Side-chain changes in a minibinder against a nicotinate-nucleotide adenylyltransferase

The target is a probable nicotinate-nucleotide adenylyltransferase from Planctomycetota.

Target sequence: MCRCDVRFAKEIALATIPAKESKTAKESKLMRIGLFGGSFDPVHLGHLWIAEAARETLSLDQVRWIPTATSPLKPAGAVASSEDRLEMLQQALADNPSYELDDREIRRGEVSYTVDTVAELMQEMPDAQFFMIIGSDSLATFPLWHQPQRLLELITPAVVQRGGEGAIDFSVLQDLVDRERIAAIASHVIAMPVIELSSSELRERVQQGRSIRYRTPSGVEAVIQRRGLYRHPASSSYSPIASPDDASADRSPKH

Starting binder sequence: QEPLSPEEMARELQAEAAKQGSETLEALAKGVEMGHDPFPEEELKGASKEEVAFLVEIMRRRNS

Every structure described here, and every gain, loss or tie in binding, is a computed estimate rather than a measurement.

1. The first candidate makes H36T and E42W in the starting binder, which serves as the parent until a candidate surpasses it. In the binder's loop, His36 rests against target Leu73 and Val111, while Glu42 grazes target Thr68, Ser71 and Lys74. With both changes in place, the binder is predicted to bind far worse. No reliable pose emerges. Threonine may cover too little surface, or tryptophan may crowd the site, but the effects cannot be separated.

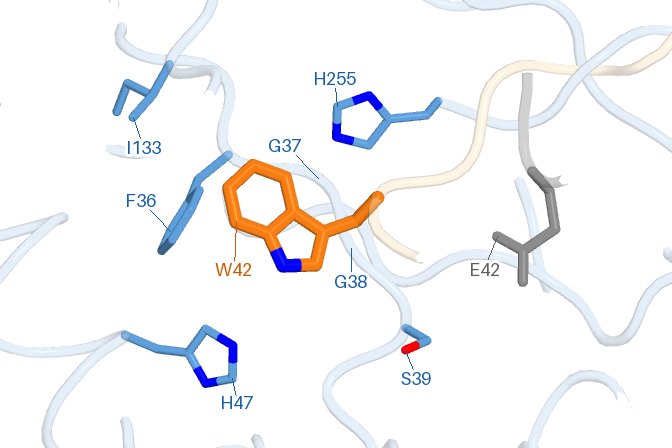
E42W laid onto the parent's pose near target Gly38, Ser39 and His47, with the old side chain gray, the new one orange and target residues blue. Here and below, any dashes link polar atoms that lie close in one sampled model; a bond that most other predictions lack is treated as absent in the text.

2. V52I and V56L each enlarge a side chain in the binder's third helix. Val52 only brushes target Ala140 and Thr141, and Val56 lies against target Leu144. When the pair is introduced, predicted binding improves. Ile52 now sits against Thr141, and Leu56 keeps the Leu144 contact. The extra nonpolar bulk probably fills space along this target helix, although neither change can be credited alone. This candidate becomes the parent.

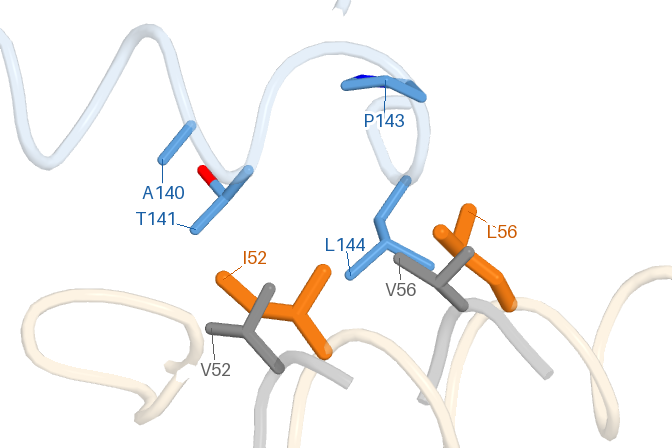
V52I and V56L beside target Ala140, Thr141, Pro143 and Leu144.

3. E41D shortens an acidic side chain in the binder's loop. Glu41 hydrogen bonds to the backbone and side chain of target Thr114, and lies against that residue and Trp145. With E41D, predicted affinity falls sharply. Asp41 retains the hydrogen bonds and the Trp145 contact and adds a bond to the backbone of target His146. It no longer packs against Thr114, however, and binder Met34 leaves target Leu73. These differences hardly account for so large a loss; one possibility is that the shorter side chain reaches its partners only by straining the loop.

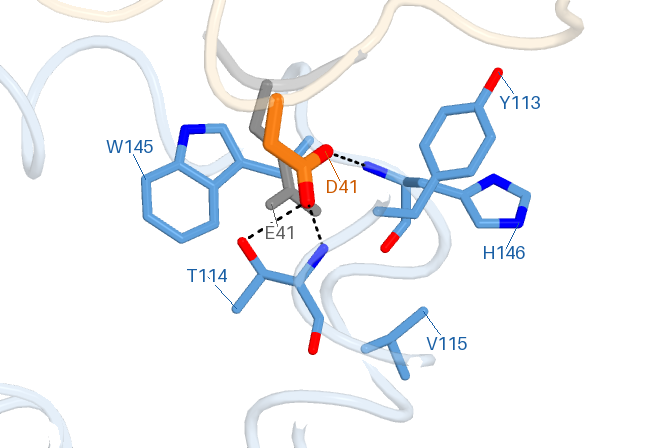
E41D among target Tyr113, Thr114, Trp145 and His146.

4. E41A removes the carboxylate that bonds to target Thr114, and L56I moves the branch point of the side chain touching target Leu144. The combination is predicted to be a major setback. Ala41 touches only Trp145, while Ile56 still meets Leu144. Loss of the Thr114 hydrogen bonds is the likelier cause, though this candidate does not isolate it.

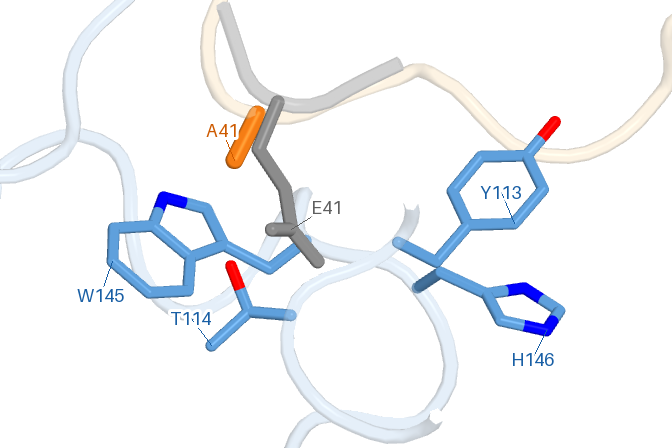
E41A with target Tyr113, Thr114, Trp145 and His146.

5. M59Q places a polar amide in the third helix, where the parent's Met59 makes only glancing contact with target Leu144. All told, the variant is expected to bind about as strongly as the parent. Gln59 leans on Leu144 to no evident benefit, which suggests a peripheral position where the amide can stay in water. The parent is retained.

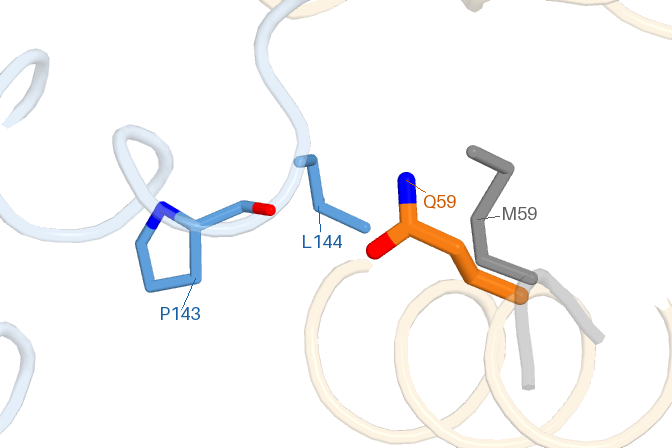
M59Q next to target Pro143 and Leu144.

6. E42R reverses a charge in the loop, and L55E adds one to the third helix. In this parent, Glu42 hydrogen bonds to target Ser39 and Leu55 presses against target Leu144. The computed result is a severe regression, and the complex has no dependable pose. A carboxylate is a poor partner for leucine, and arginine cannot accept a hydrogen bond through its side chain as glutamate does. Either change could be responsible.

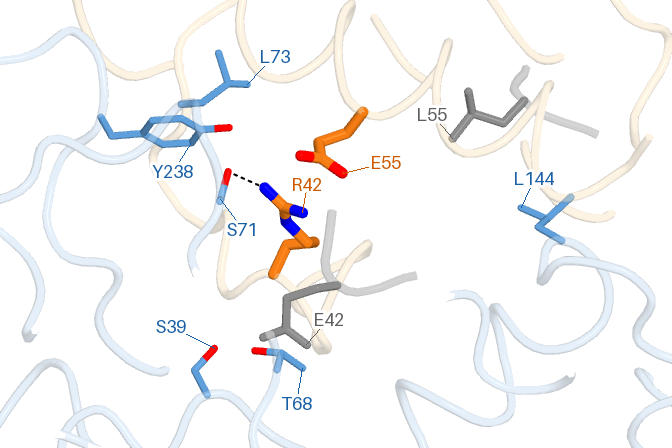
E42R and L55E with target Ser39, Thr68, Ser71, Leu73 and Leu144.

7. P40A and E41D alter adjacent loop residues. Pro40 sits on target Val111, and Glu41 holds target Thr114 and touches Trp145. With these changes in place, the binder is expected to bind much more weakly. Its placement on the target is uncertain. E41D alone already produces a large loss, so this result says little about the value of the proline ring.

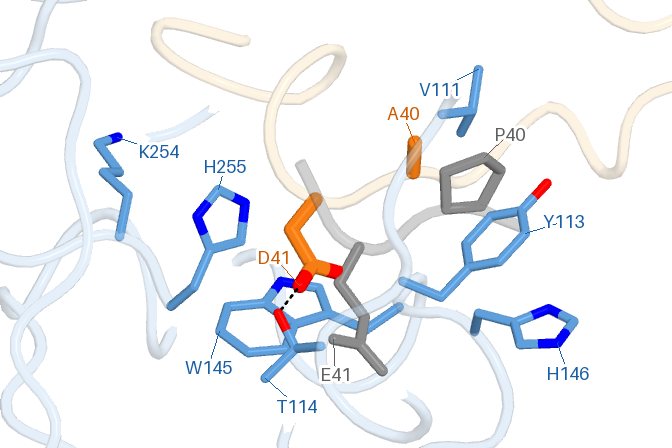
P40A and E41D near target Val111, Tyr113, Thr114 and Trp145.

8. E41K and E42R put basic residues in place of the binder glutamates that bond to target Thr114 and Ser39, respectively. When both are introduced, modelled binding declines steeply, and no trustworthy arrangement is found. Lysine cannot accept a hydrogen bond from a backbone amide, so it probably cannot take over the role of Glu41. The share due to Arg42 remains unknown.

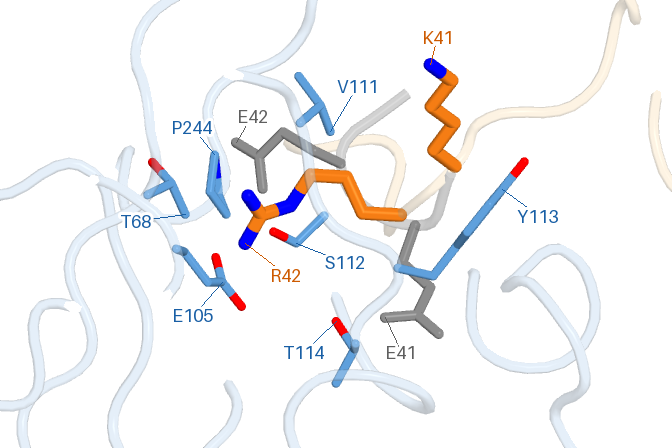
E41K and E42R with target Thr68, Val111, Ser112, Tyr113 and Thr114.

9. L44K puts a charge in the loop, and L56V returns position 56 to its starting residue. Binder Leu44 covers target Thr141 and Leu144, and Leu56 also touches Leu144. With this pair, predicted affinity drops far below the parent's, and the pose is unresolved. The starting design accommodates Val56, which makes a charge buried against Leu144 the more plausible cause, although L44K is not tested alone.

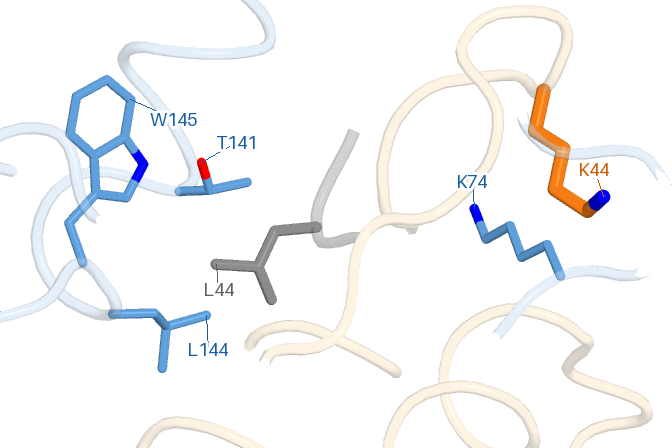
L44K laid onto the parent's pose, with target Lys74, Thr141, Leu144 and Trp145.

10. H36D and P38D add acidic groups early in the loop. His36 contacts target Leu73 and Val111, while Pro38 rests on target His146 and bonds through its backbone to Tyr113. The pair is predicted to make little difference. Asp36 only skims Leu73, Val111 and Tyr113, and binder Met34 loses Leu73. Asp38 keeps the proline's contacts and adds a hydrogen bond to His146. A polar gain may offset lost packing, or both positions may simply be tolerant. Neither change is kept.

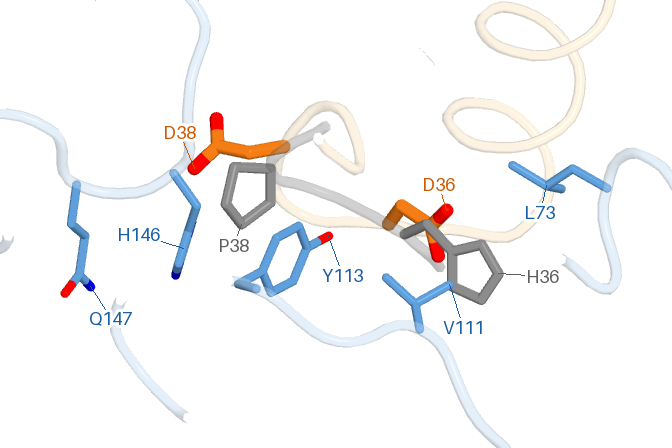
H36D and P38D beside target Leu73, Val111, Tyr113 and His146.

11. P38V exchanges the ring that touches target His146 for a branched side chain, at the position whose backbone bonds to target Tyr113. Overall, the variant is predicted to bind no differently. The pose shifts, and Val38 keeps the backbone bond while contacting both Tyr113 and His146. Proline therefore appears dispensable here, but valine offers no advantage and is not adopted.

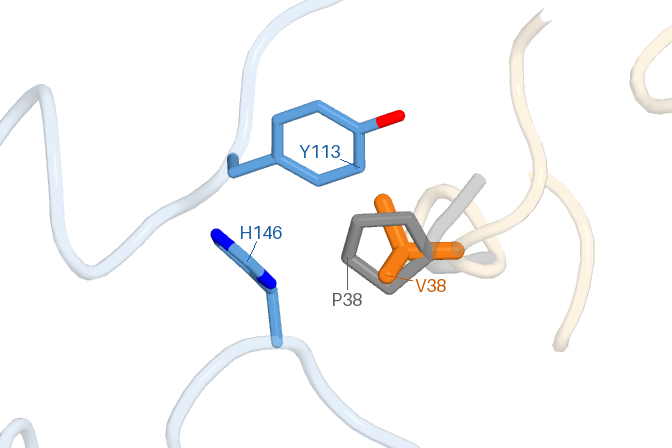
P38V with target Tyr113 and His146.

12. L56F introduces an aromatic ring where binder Leu56 meets target Leu144. Against the parent, computed binding is essentially unchanged. Phe56 extends to Pro143 as well as Leu144, while binder Met34 loses its contact with target Leu73. The site seems to have room for a larger hydrophobic group without rewarding it, and Leu56 stays.

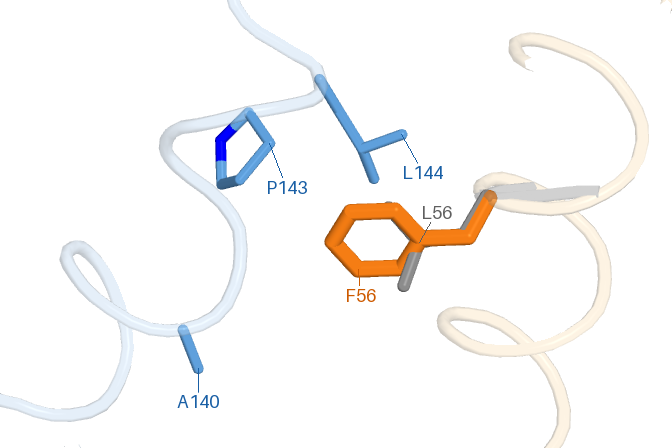
L56F near target Ala140, Pro143 and Leu144, with the parent laid onto the new pose.

13. M34R, in the binder's second helix, is paired with L56I. Met34 lies against target Leu73, and Leu56 against target Leu144. With both in place, the binder is expected to perform about as well as the parent, which is retained. Each new residue keeps the old contact, arginine presumably through the nonpolar part of its side chain. The apparent tolerance of Ile56 also points toward E41A as the main liability in candidate 4.

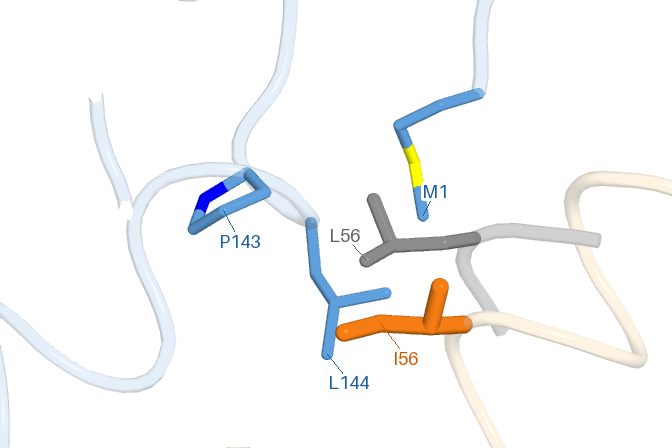
L56I beside target Pro143 and Leu144.

14. P38A leaves only a methyl side chain where Pro38 touches target His146 and makes its backbone bond to target Tyr113. When it is introduced, predicted binding improves. Ala38 preserves the bond and fits against both residues. Binder Pro40 gains contact with target Leu73 as Met34 loses it. Valine also reaches Tyr113 without any gain, so that contact alone is not the explanation; a side chain smaller than proline, valine or aspartate may let the loop settle better. This candidate becomes the parent.

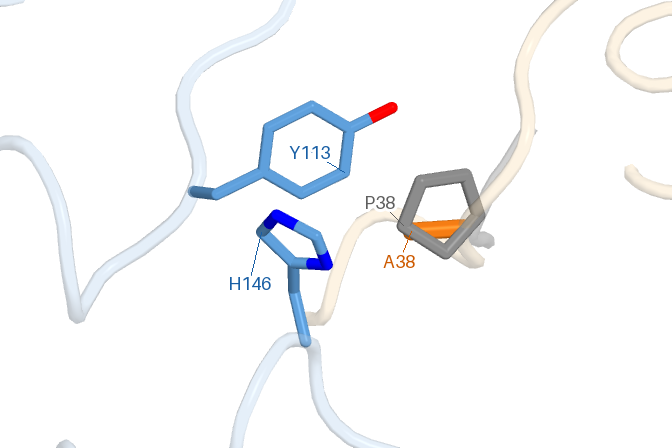
P38A with target Tyr113 and His146.

15. E41F substitutes an aromatic ring for the glutamate that bonds to target Thr114 and lies against Trp145. With this change, computed affinity falls heavily. The binder takes a different pose, in which Phe41 contacts target Leu73, Leu144 and Trp145 and the Thr114 bonds are gone. Hydrophobic contact apparently cannot replace a well-placed carboxylate.

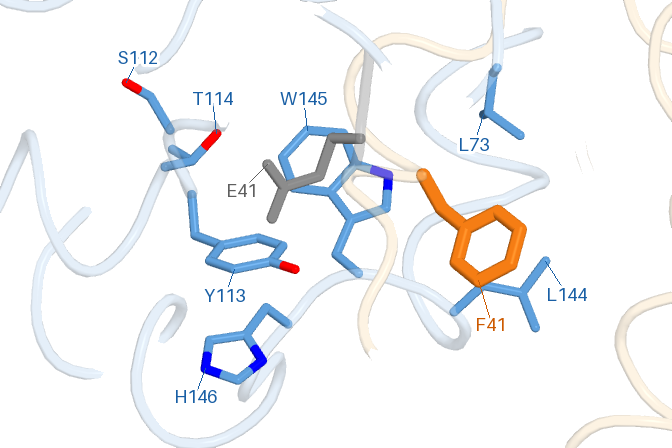
E41F among target Leu73, Thr114, Leu144 and Trp145.

16. H36Y enlarges the ring that rests on target Leu73 and Val111, and M59Q replaces the methionine that grazes target Leu144. The combination is predicted to be roughly neutral. Tyr36 keeps the histidine's contacts, and Gln59 meets Leu144. Elsewhere, binder Glu41 gains a bond to the backbone of target His146, and Pro40 loses contact with target Tyr113. Tyrosine seems to do much the same job as histidine, and neither change is carried forward.

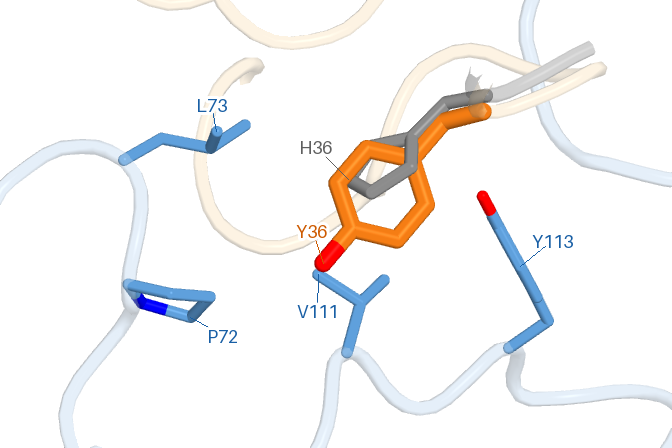
H36Y next to target Pro72, Leu73, Val111 and Tyr113.

The best design overall is candidate 14, which carries P38A, V52I and V56L. It is predicted to bind far better than the starting design, and its interface is modelled with confidence.

Final binder sequence: QEPLSPEEMARELQAEAAKQGSETLEALAKGVEMGHDAFPEEELKGASKEEIAFLLEIMRRRNS

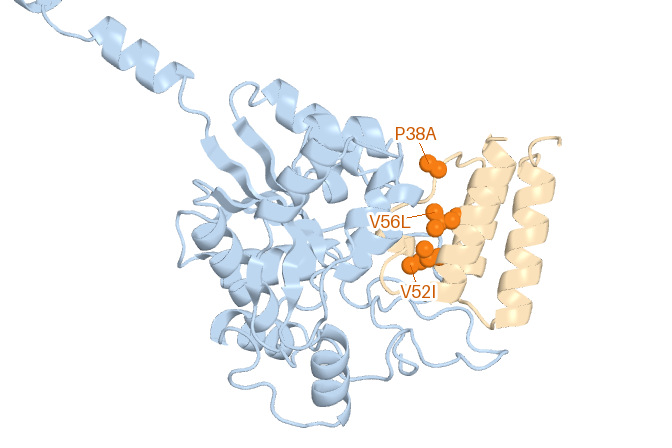
The final complex, with the target pale blue, the binder pale orange and the side chains that differ from the start as orange spheres.

The predictions favor a binder loop anchored by Glu41, whose length and carboxylate appear to suit target Thr114. Every candidate that replaces it fares much worse, including the one with aspartate alone. At binder position 38 they favor a small side chain, with the backbone bonded to target Tyr113. In the final model, binder His36 and Pro40 cover target Leu73 and Val111, and binder Glu43 bonds to target Ser71 and forms a salt bridge with Lys74, although Glu43 is never varied.

Against target Thr141 and Leu144, the predictions favor hydrophobic side chains, supplied by binder Phe39, Leu44, Ile52, Leu55 and Leu56. Position 56 appears to accept leucine, isoleucine or phenylalanine, and positions 34 and 59 tolerate the polar residues tried. Charges at 44 or 55, and tryptophan or arginine at 42, are best avoided, with the caution that each is tested only alongside another change.